The target is the HPt domain of multistep phosphorelay regulator 1 from Schizosaccharomyces pombe.

Target sequence, whose residues carry no prefix: EHEFSKSIVWNYFEQAETTIADLQKALEAKDLKKLSSLGHFLKGSSAVLGLTKMRKVCERIQNYGSLRSRDGVMKLPSEEIALDLISKSLSVVNDFYKDARAY

Starting antibody Fv, numbered sequentially along its heavy (H:) and light (L:) chains: VH: QVQLQQSGPRLVRPSQTLSLTCAISGDSVSSTKSSWSWIRQSPSRGLEWLGRTWYYEEWFNDYAVSVKSRITVNPDTSRNQFTLQLNSVTPEDTALYYCARGNRSPGVRALDYWGQGTLVTVSS VL: QSALTQPASVSGSPGQSITISCTGTSSDGGGSGYLSWYQQHPDKAPKVLLYDVSKRPSGVSSRFSGSKSGNTASLTISGLQAEDQADYHCSSRGIIPDDVFGGGTKLTVL

Co-folded model of the target and the binder:
Amino acid sequence: EHEFSKSIVWNYFEQAETTIADLQKALEAKDLKKLSSLGHFLKGSSAVLGLTKMRKVCERIQNYGSLRSRDGVMKLPSEEIALDLISKSLSVVNDFYKDARAY
Amino acid sequence: QVQLQQSGPRLVRPSQTLSLTCAISGDSVSSTKSSWSWIRQSPSRGLEWLGRTWYYEEWFNDYAVSVKSRITVNPDTSRNQFTLQLNSVTPEDTALYYCARGNRSPGVRALDYWGQGTLVTVSS
Amino acid sequence: QSALTQPASVSGSPGQSITISCTGTSSDGGGSGYLSWYQQHPDKAPKVLLYDVSKRPSGVSSRFSGSKSGNTASLTISGLQAEDQADYHCSSRGIIPDDVFGGGTKLTVL
Repeated sequence: EHEFSKSIVWNYFEQAETTIADLQKALEAKDLKKLSSLGHFLKGSSAVLGLTKMRKVCERIQNYGSLRSRDGVMKLPSEEIALDLISKSLSVVNDFYKDARAY
Repeated sequence: QVQLQQSGPRLVRPSQTLSLTCAISGDSVSSTKSSWSWIRQSPSRGLEWLGRTWYYEEWFNDYAVSVKSRITVNPDTSRNQFTLQLNSVTPEDTALYYCARGNRSPGVRALDYWGQGTLVTVSS
Repeated sequence: QSALTQPASVSGSPGQSITISCTGTSSDGGGSGYLSWYQQHPDKAPKVLLYDVSKRPSGVSSRFSGSKSGNTASLTISGLQAEDQADYHCSSRGIIPDDVFGGGTKLTVL
């Protein structure tokens, strides 16, 4: 069981909000490497707070940005598919963020 | 080589559901390199993309905001076809409806094969 | 709906070159590799002419060429022929995974 201070949780949400905005910009720029990096970053901070659903979807974004399947095992057929999968995943990230923030 | 053959009723009453089918030959509806779209065309709106279905590890749908609350696009792998259902139609839904394949091979993104079109009239 | 603006009509004489523009009002206009052009003759389904801004599918004449500058894509038809008389539509994919069509341009060959 993890107990976290209000300031640690608040810092996470500020960081996440910024990272999600950067993910949106990177998606618009079709920048797969940056999408993978940002997904990896948000995965790590989500894991620290035990936000399992957010961690899992961010891992998908990391993998898709590296042209890999959901679990990282298979190569994706094209960058266009990767971008489509990231777009779907980012919608899920936004939903999880709103749920977690609103409580 | 890829051919899309449309079928479905051409007259639908207001408030009912418009249903159309697109049969595919020369490709698979579950191909990971393809997507399957419905587009309509009217004098007042021109070409209007409505939605698509596509597969990678699971099925996905994308729907235009203007119809998102009323539309369903479903694949049928056993018959190699996909369908459009548009609920609660009004006369503004009167249009020529097309199905089309989206080619998603590396470096290629276009609606490269289109069905023949079905003129659907929504009228009392 | 569409954020892609095309002129309603253009005209030209046989042998001339004409250009049809397609301008976005946001980041979805002329996007980096998802912009396509379609030709549609009367009573026919649209047919893809160009994809990825400037690439021609097999069987499309080199008289059709495409370019992009900023948010504006251009279709150029050189050596205009009578059979080029048709409607021309641009299409782009936005970040929300909608396809977007321009309003279409009627080309008249004089």

Every structure and binding verdict here comes from a computed prediction, not a measurement.

The first design makes H:Asn61→Trp in CDR-H2, where the asparagine's backbone hydrogen-bonds to target Lys88. In this model, the mutation appears to leave binding no better or worse. Tryptophan keeps the bond, presumably because a backbone contact asks little of the side chain. The parent, meaning the best design so far, changes only when a design beats it, so it remains the starting sequence.

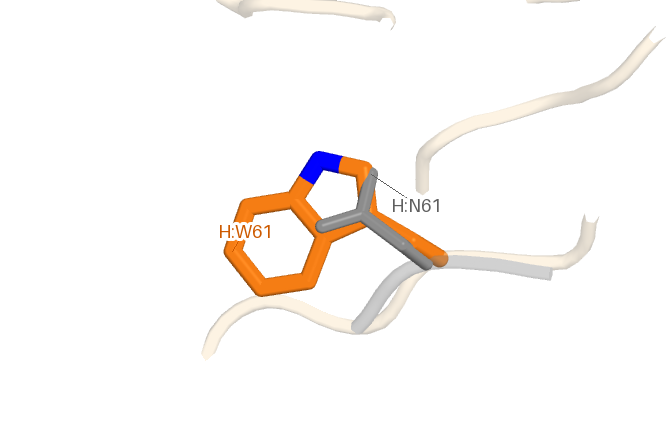
H:Asn61→Trp, with the old side chain gray and the new one orange; target residues, blue in close-ups, are too distant to appear here. Here and below, any dashes link polar atoms that lie close in one sampled model; the discussion ignores those that don't recur across predictions.

Next consider H:Lys33→Val in CDR-H1, replacing a lysine with no lasting target contact. Predicted binding improves, and this design becomes the parent. Valine brushes Pro77 and Ile81, nonpolar residues that probably suit a small hydrophobic neighbor better than a long, charged one.

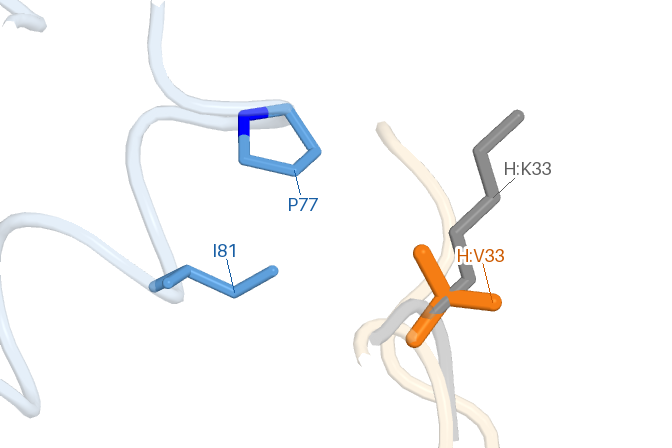
H:Lys33→Val beside target Pro77 and Ile81.

H:Trp54→His changes a CDR-H2 ring that lies against Asp84, Leu85 and Lys88 on a target helix. With histidine, the binder is predicted to grip far worse. The complex no longer settles into a reliable arrangement, which suggests that the smaller, more polar ring cannot replace tryptophan's broad packing surface.

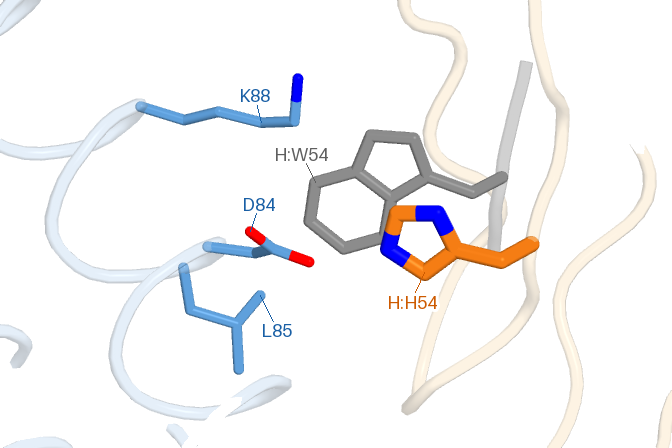
H:Trp54→His with target Asp84, Leu85 and Lys88.

H:Phe60→Tyr adds a hydroxyl to a CDR-H2 ring resting on Leu85 and Lys88. Relative to the parent, this design is expected to bind about the same. Tyrosine keeps the packing and hydrogen-bonds to Arg70, but that bond may only repay the cost of taking the hydroxyl out of water.

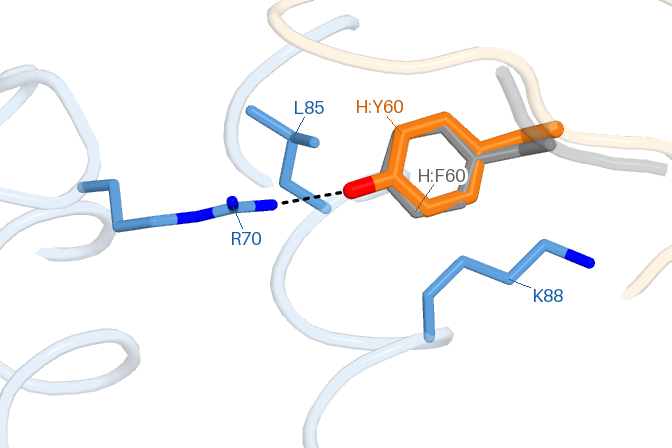
H:Phe60→Tyr with target Arg70, Leu85 and Lys88.

H:Glu57→Asn/H:Glu58→Gln neutralizes two CDR-H2 acids. The first hydrogen-bonds to the backbone of Arg70, in a target loop, and the second forms a salt bridge with its side chain. Modelled against the target, this variant shows a large loss in affinity. It cannot be placed with confidence, probably because its hold on Arg70 is weakened, though the two mutations cannot be judged separately.

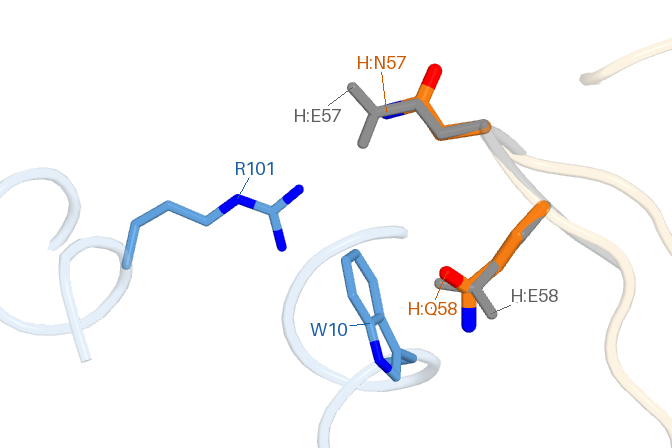
H:Glu57→Asn/H:Glu58→Gln, with the old binder overlaid on the new pose and target Trp10 and Arg101 drawn.

L:Gly33→Glu puts an acid at a CDR-L1 position that makes no consistent contact. Binding appears unchanged in the model. The glutamate does not engage the target either, which likely explains the indifference.

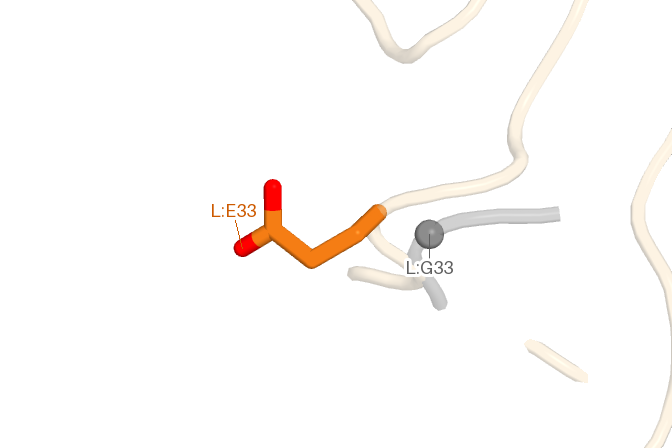
L:Gly33→Glu, with no target residue near enough to draw.

Now take H:Val33→Trp/H:Arg109→His. The valine grazes Pro77 and Ile81, while the CDR-H3 arginine lies against Glu80 and pairs with Asp84. Together the mutations worsen predicted binding. Tryptophan rests on Pro77 and histidine hydrogen-bonds to Glu80, but the salt bridge from position H:109 is gone. Losing positive charge beside an acidic helix is a plausible cause, although the bulk of tryptophan could also matter.

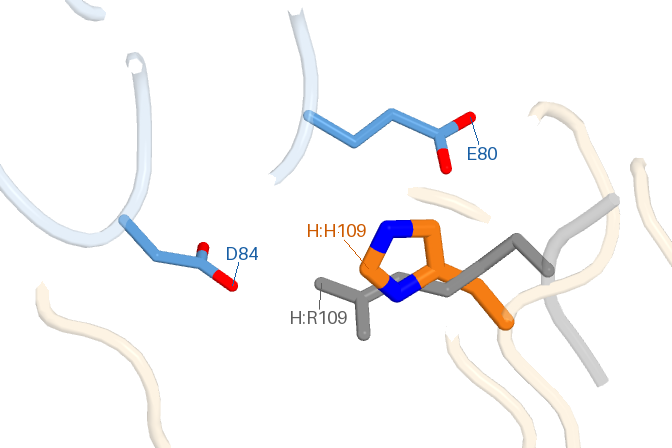
H:Arg109→His with target Glu80 and Asp84.

H:Arg104→Leu/L:Arg93→Lys replaces arginines in CDR-H3 and CDR-L3. Both form salt bridges with Asp84, and H:Arg104 also touches Glu80. With this pair, the modelled binder grips better and becomes the parent. Leucine sits against Ile81 and its backbone bonds to Ser78, lysine keeps the bridge to Asp84, and H:Arg52 gains one there. Less crowding of arginines around Asp84 may help, but this design alone cannot assign the credit.

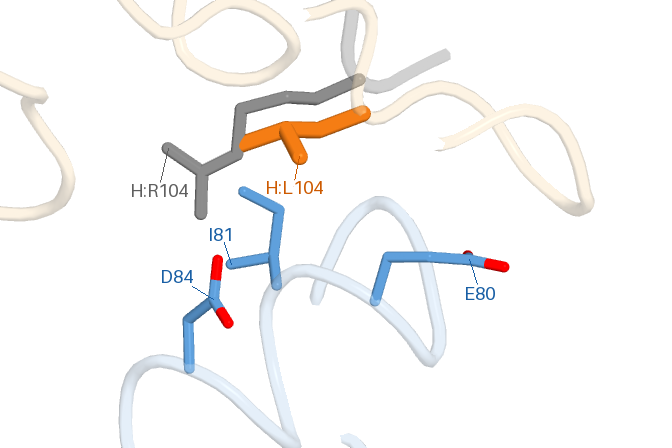
H:Arg104→Leu with target Glu80, Ile81 and Asp84.

H:Leu104→Arg returns arginine to the position where leucine contacts Ser78 and Ile81. Compared with the parent, predicted binding is about the same, so leucine stays. Arginine keeps both contacts, adds Glu80 and pairs with Asp84, while H:Arg52 loses its bridge. Since either residue serves here, L:Arg93→Lys is the likelier source of the preceding gain, though its contacts do not show why.

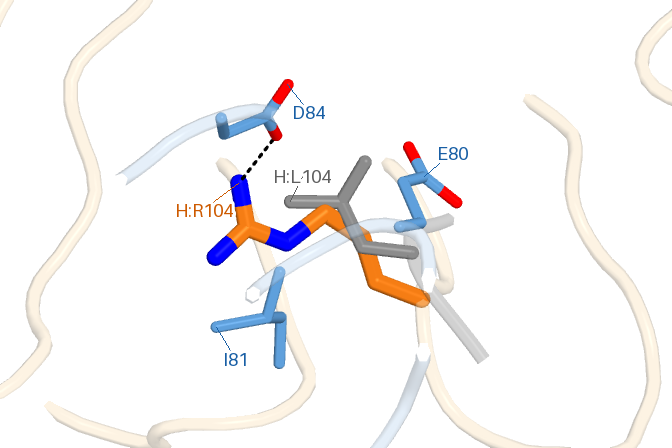
H:Leu104→Arg with target Glu80, Ile81 and Asp84.

H:Pro106→Gln replaces a CDR-H3 proline that leans on Ser78. The computed result is a slight gain in affinity, and the mutation is carried forward. Glutamine lies against Glu79 and hydrogen-bonds to both its backbone and its side chain. Proline cannot donate hydrogen bonds, so glutamine probably suits this polar stretch of helix a little better.

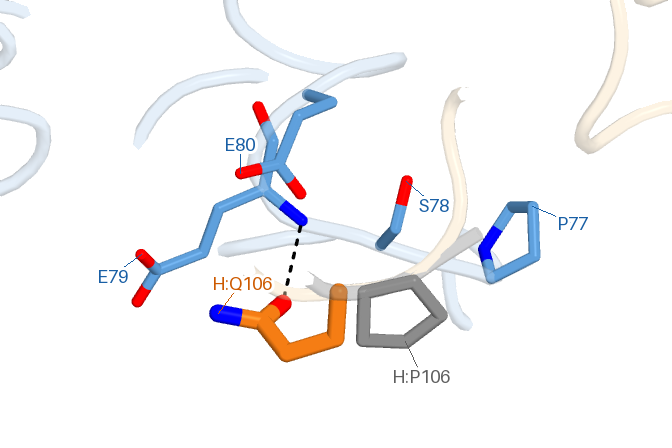
H:Pro106→Gln with target Pro77, Ser78, Glu79 and Glu80.

H:Ser105→Gly/H:Gln106→Pro removes a serine in light contact with Ser78 and Glu80, along with the glutamine bonded to Glu79. In this model, the pair appears to weaken binding. Glycine only skims Ser78 and proline Pro77. H:Gly107 and H:Arg109 also lose hydrogen bonds to Glu80, and the latter its bridge to Asp84, suggesting that the wider CDR-H3 loop has shifted.

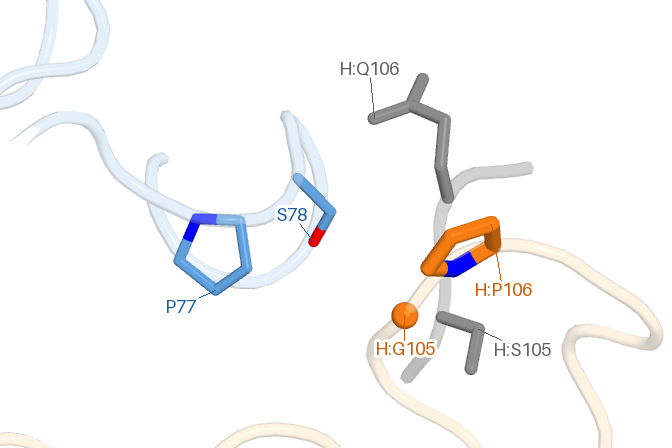
H:Ser105→Gly/H:Gln106→Pro near target Pro77 and Ser78, with the old binder overlaid on the new pose.

Consider H:Glu57→Asp/H:Gln106→Pro, which alters the residues bonded to the Arg70 backbone and to Glu79, respectively. Predicted binding falls sharply. Aspartate merely grazes Ser69, proline returns to Ser78, and neither keeps those hydrogen bonds. Because proline and glutamine differed only slightly before, the shortened acid is the main suspect.

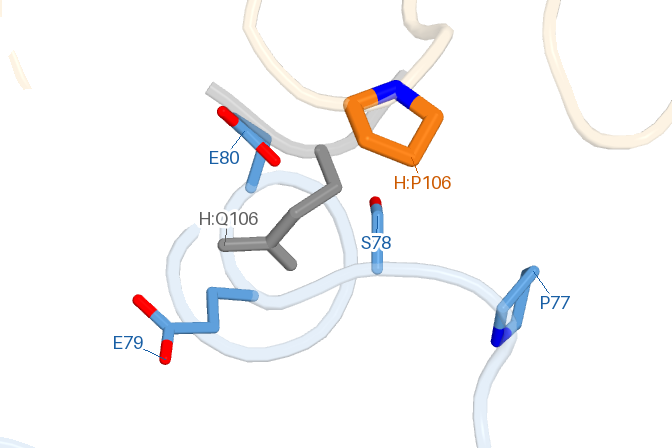
H:Gln106→Pro with target Pro77, Ser78, Glu79 and Glu80.

H:Ser105→Gly now comes alone, removing the side chain of a residue that skims Ser78 and Glu80. With it, the binder is expected to grip less well. Glycine still brushes Ser78, but neighboring H:Gln106 loses its bonds and packing with Glu79. Serine may therefore matter mainly by holding the loop in a shape that flexible glycine does not maintain.

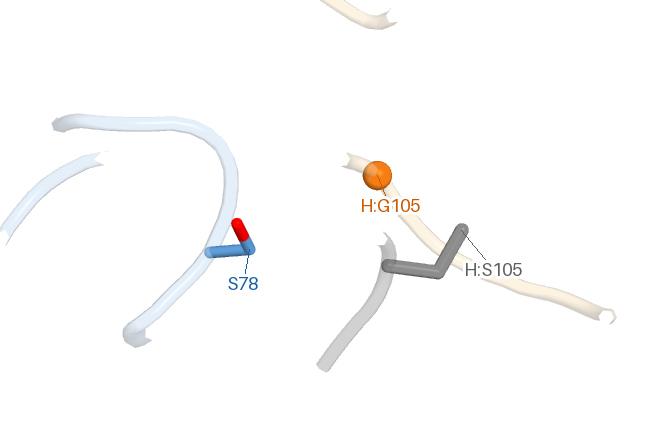
H:Ser105→Gly beside target Ser78.

L:Gly30→Arg places a positive charge at a CDR-L1 position that just reaches Glu28. Against the parent, the model suggests much the same binding. Arginine finds no stable partner, so a nearby opposite charge is evidently no guarantee of a salt bridge.

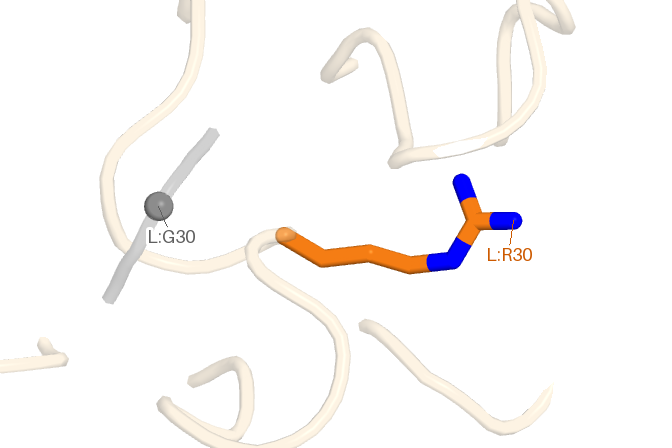
L:Gly30→Arg, with the old binder overlaid on the new pose and no target residue within drawing range.

H:Glu57→Asp by itself shortens the acid that hydrogen-bonds to the Arg70 backbone. This variant shows a large loss in computed affinity. Aspartate makes only glancing contact with Arg70, and the bond disappears. The charge is unchanged, so reach is probably what counts, and this mutation could account for the large drop seen when it was paired with proline.

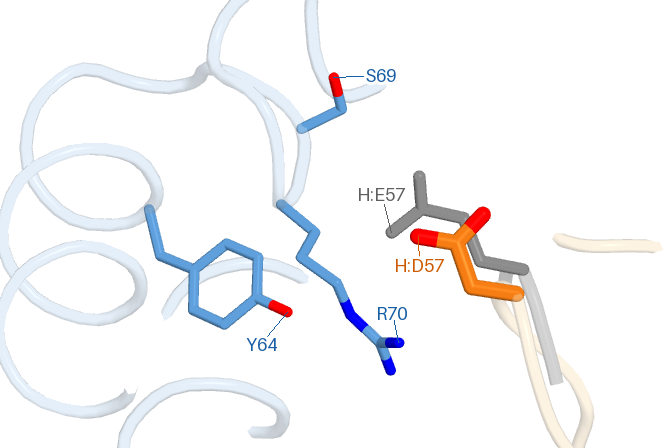
H:Glu57→Asp with target Tyr64, Ser69 and Arg70.

H:Ser105→Gly/H:Leu111→Phe changes the serine near Ser78 and Glu80 together with a CDR-H3 leucine that has no persistent target contact. The modelled binder appears worse for it. Phenylalanine also stays off the target, glycine brushes Ser78, and H:Gln106 trades its bond to the Glu79 backbone for one to the Pro77 backbone. The loss resembles that from glycine alone, with no sign of rescue by phenylalanine.

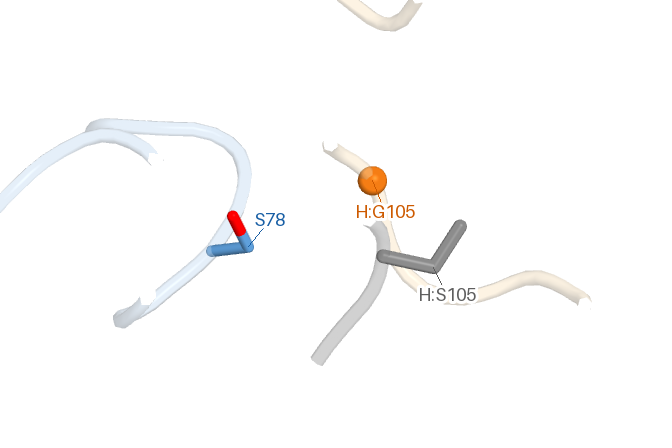
H:Ser105→Gly with target Ser78.

Take H:Ser105→Gly/H:Gln106→Lys, which replaces the same serine and the glutamine bonded to Glu79. The pair leaves predicted binding about where it was, and the parent stands. Glycine skims Ser78, lysine skims Pro77, and H:Gly107 and H:Arg109 lose hydrogen bonds to Glu80. Lysine seems to offset the cost of glycine, which the contacts do not explain; longer-range attraction to Glu79 and Glu80 is one possibility.

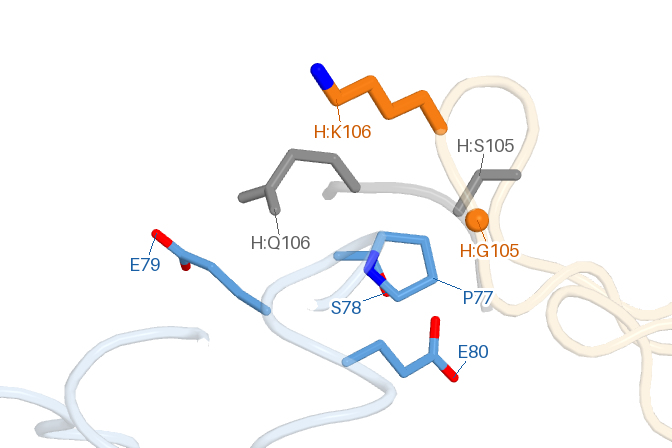
H:Ser105→Gly/H:Gln106→Lys with target Pro77, Ser78, Glu79 and Glu80.

The best design overall carries H:Lys33→Val/H:Arg104→Leu/H:Pro106→Gln/L:Arg93→Lys. It is predicted to bind far better than the start, and its interface is modelled with confidence.

Final sequence: VH: QVQLQQSGPRLVRPSQTLSLTCAISGDSVSSTVSSWSWIRQSPSRGLEWLGRTWYYEEWFNDYAVSVKSRITVNPDTSRNQFTLQLNSVTPEDTALYYCARGNLSQGVRALDYWGQGTLVTVSS VL: QSALTQPASVSGSPGQSITISCTGTSSDGGGSGYLSWYQQHPDKAPKVLLYDVSKRPSGVSSRFSGSKSGNTASLTISGLQAEDQADYHCSSKGIIPDDVFGGGTKLTVL

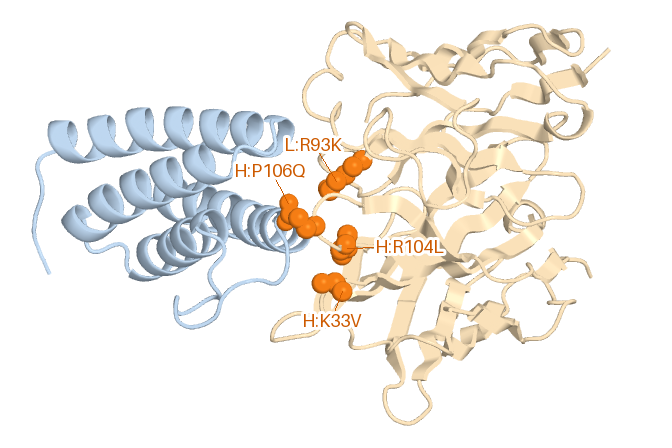
The whole final complex, with the target pale blue, the binder pale orange and side chains that differ from the start as orange spheres.

The predictions favor a binder anchored by CDR-H2. The aromatic rings of H:Trp54, H:Tyr56 and H:Phe60 cover the surface around target Leu85. Position H:54 appears to need its large ring, while H:60 accepts phenylalanine or tyrosine. Beside them, H:Glu57 and H:Glu58 hold Arg70, with the full length of glutamate preferred at H:57.

Along the target stretch from Pro77 to Asp84, the predictions favor a small hydrophobic residue at H:33, serine at H:105 and, slightly, a hydrogen-bonding glutamine over proline at H:106. Leucine and arginine both serve at H:104. Positive charge faces Asp84 through H:Arg52 and H:Arg109, and lysine seems preferable to arginine at L:93.

The changes to avoid, by these predictions, are histidine at H:54, shortening H:Glu57 and neutralizing the acidic pair, all of which cost heavily. Glycine at H:105 is disfavored except alongside lysine at H:106, and so is the combination of H:Trp33 with H:His109. Larger or charged side chains at H:61, L:30 and L:33 make no new target contact of their own and bring no predicted benefit.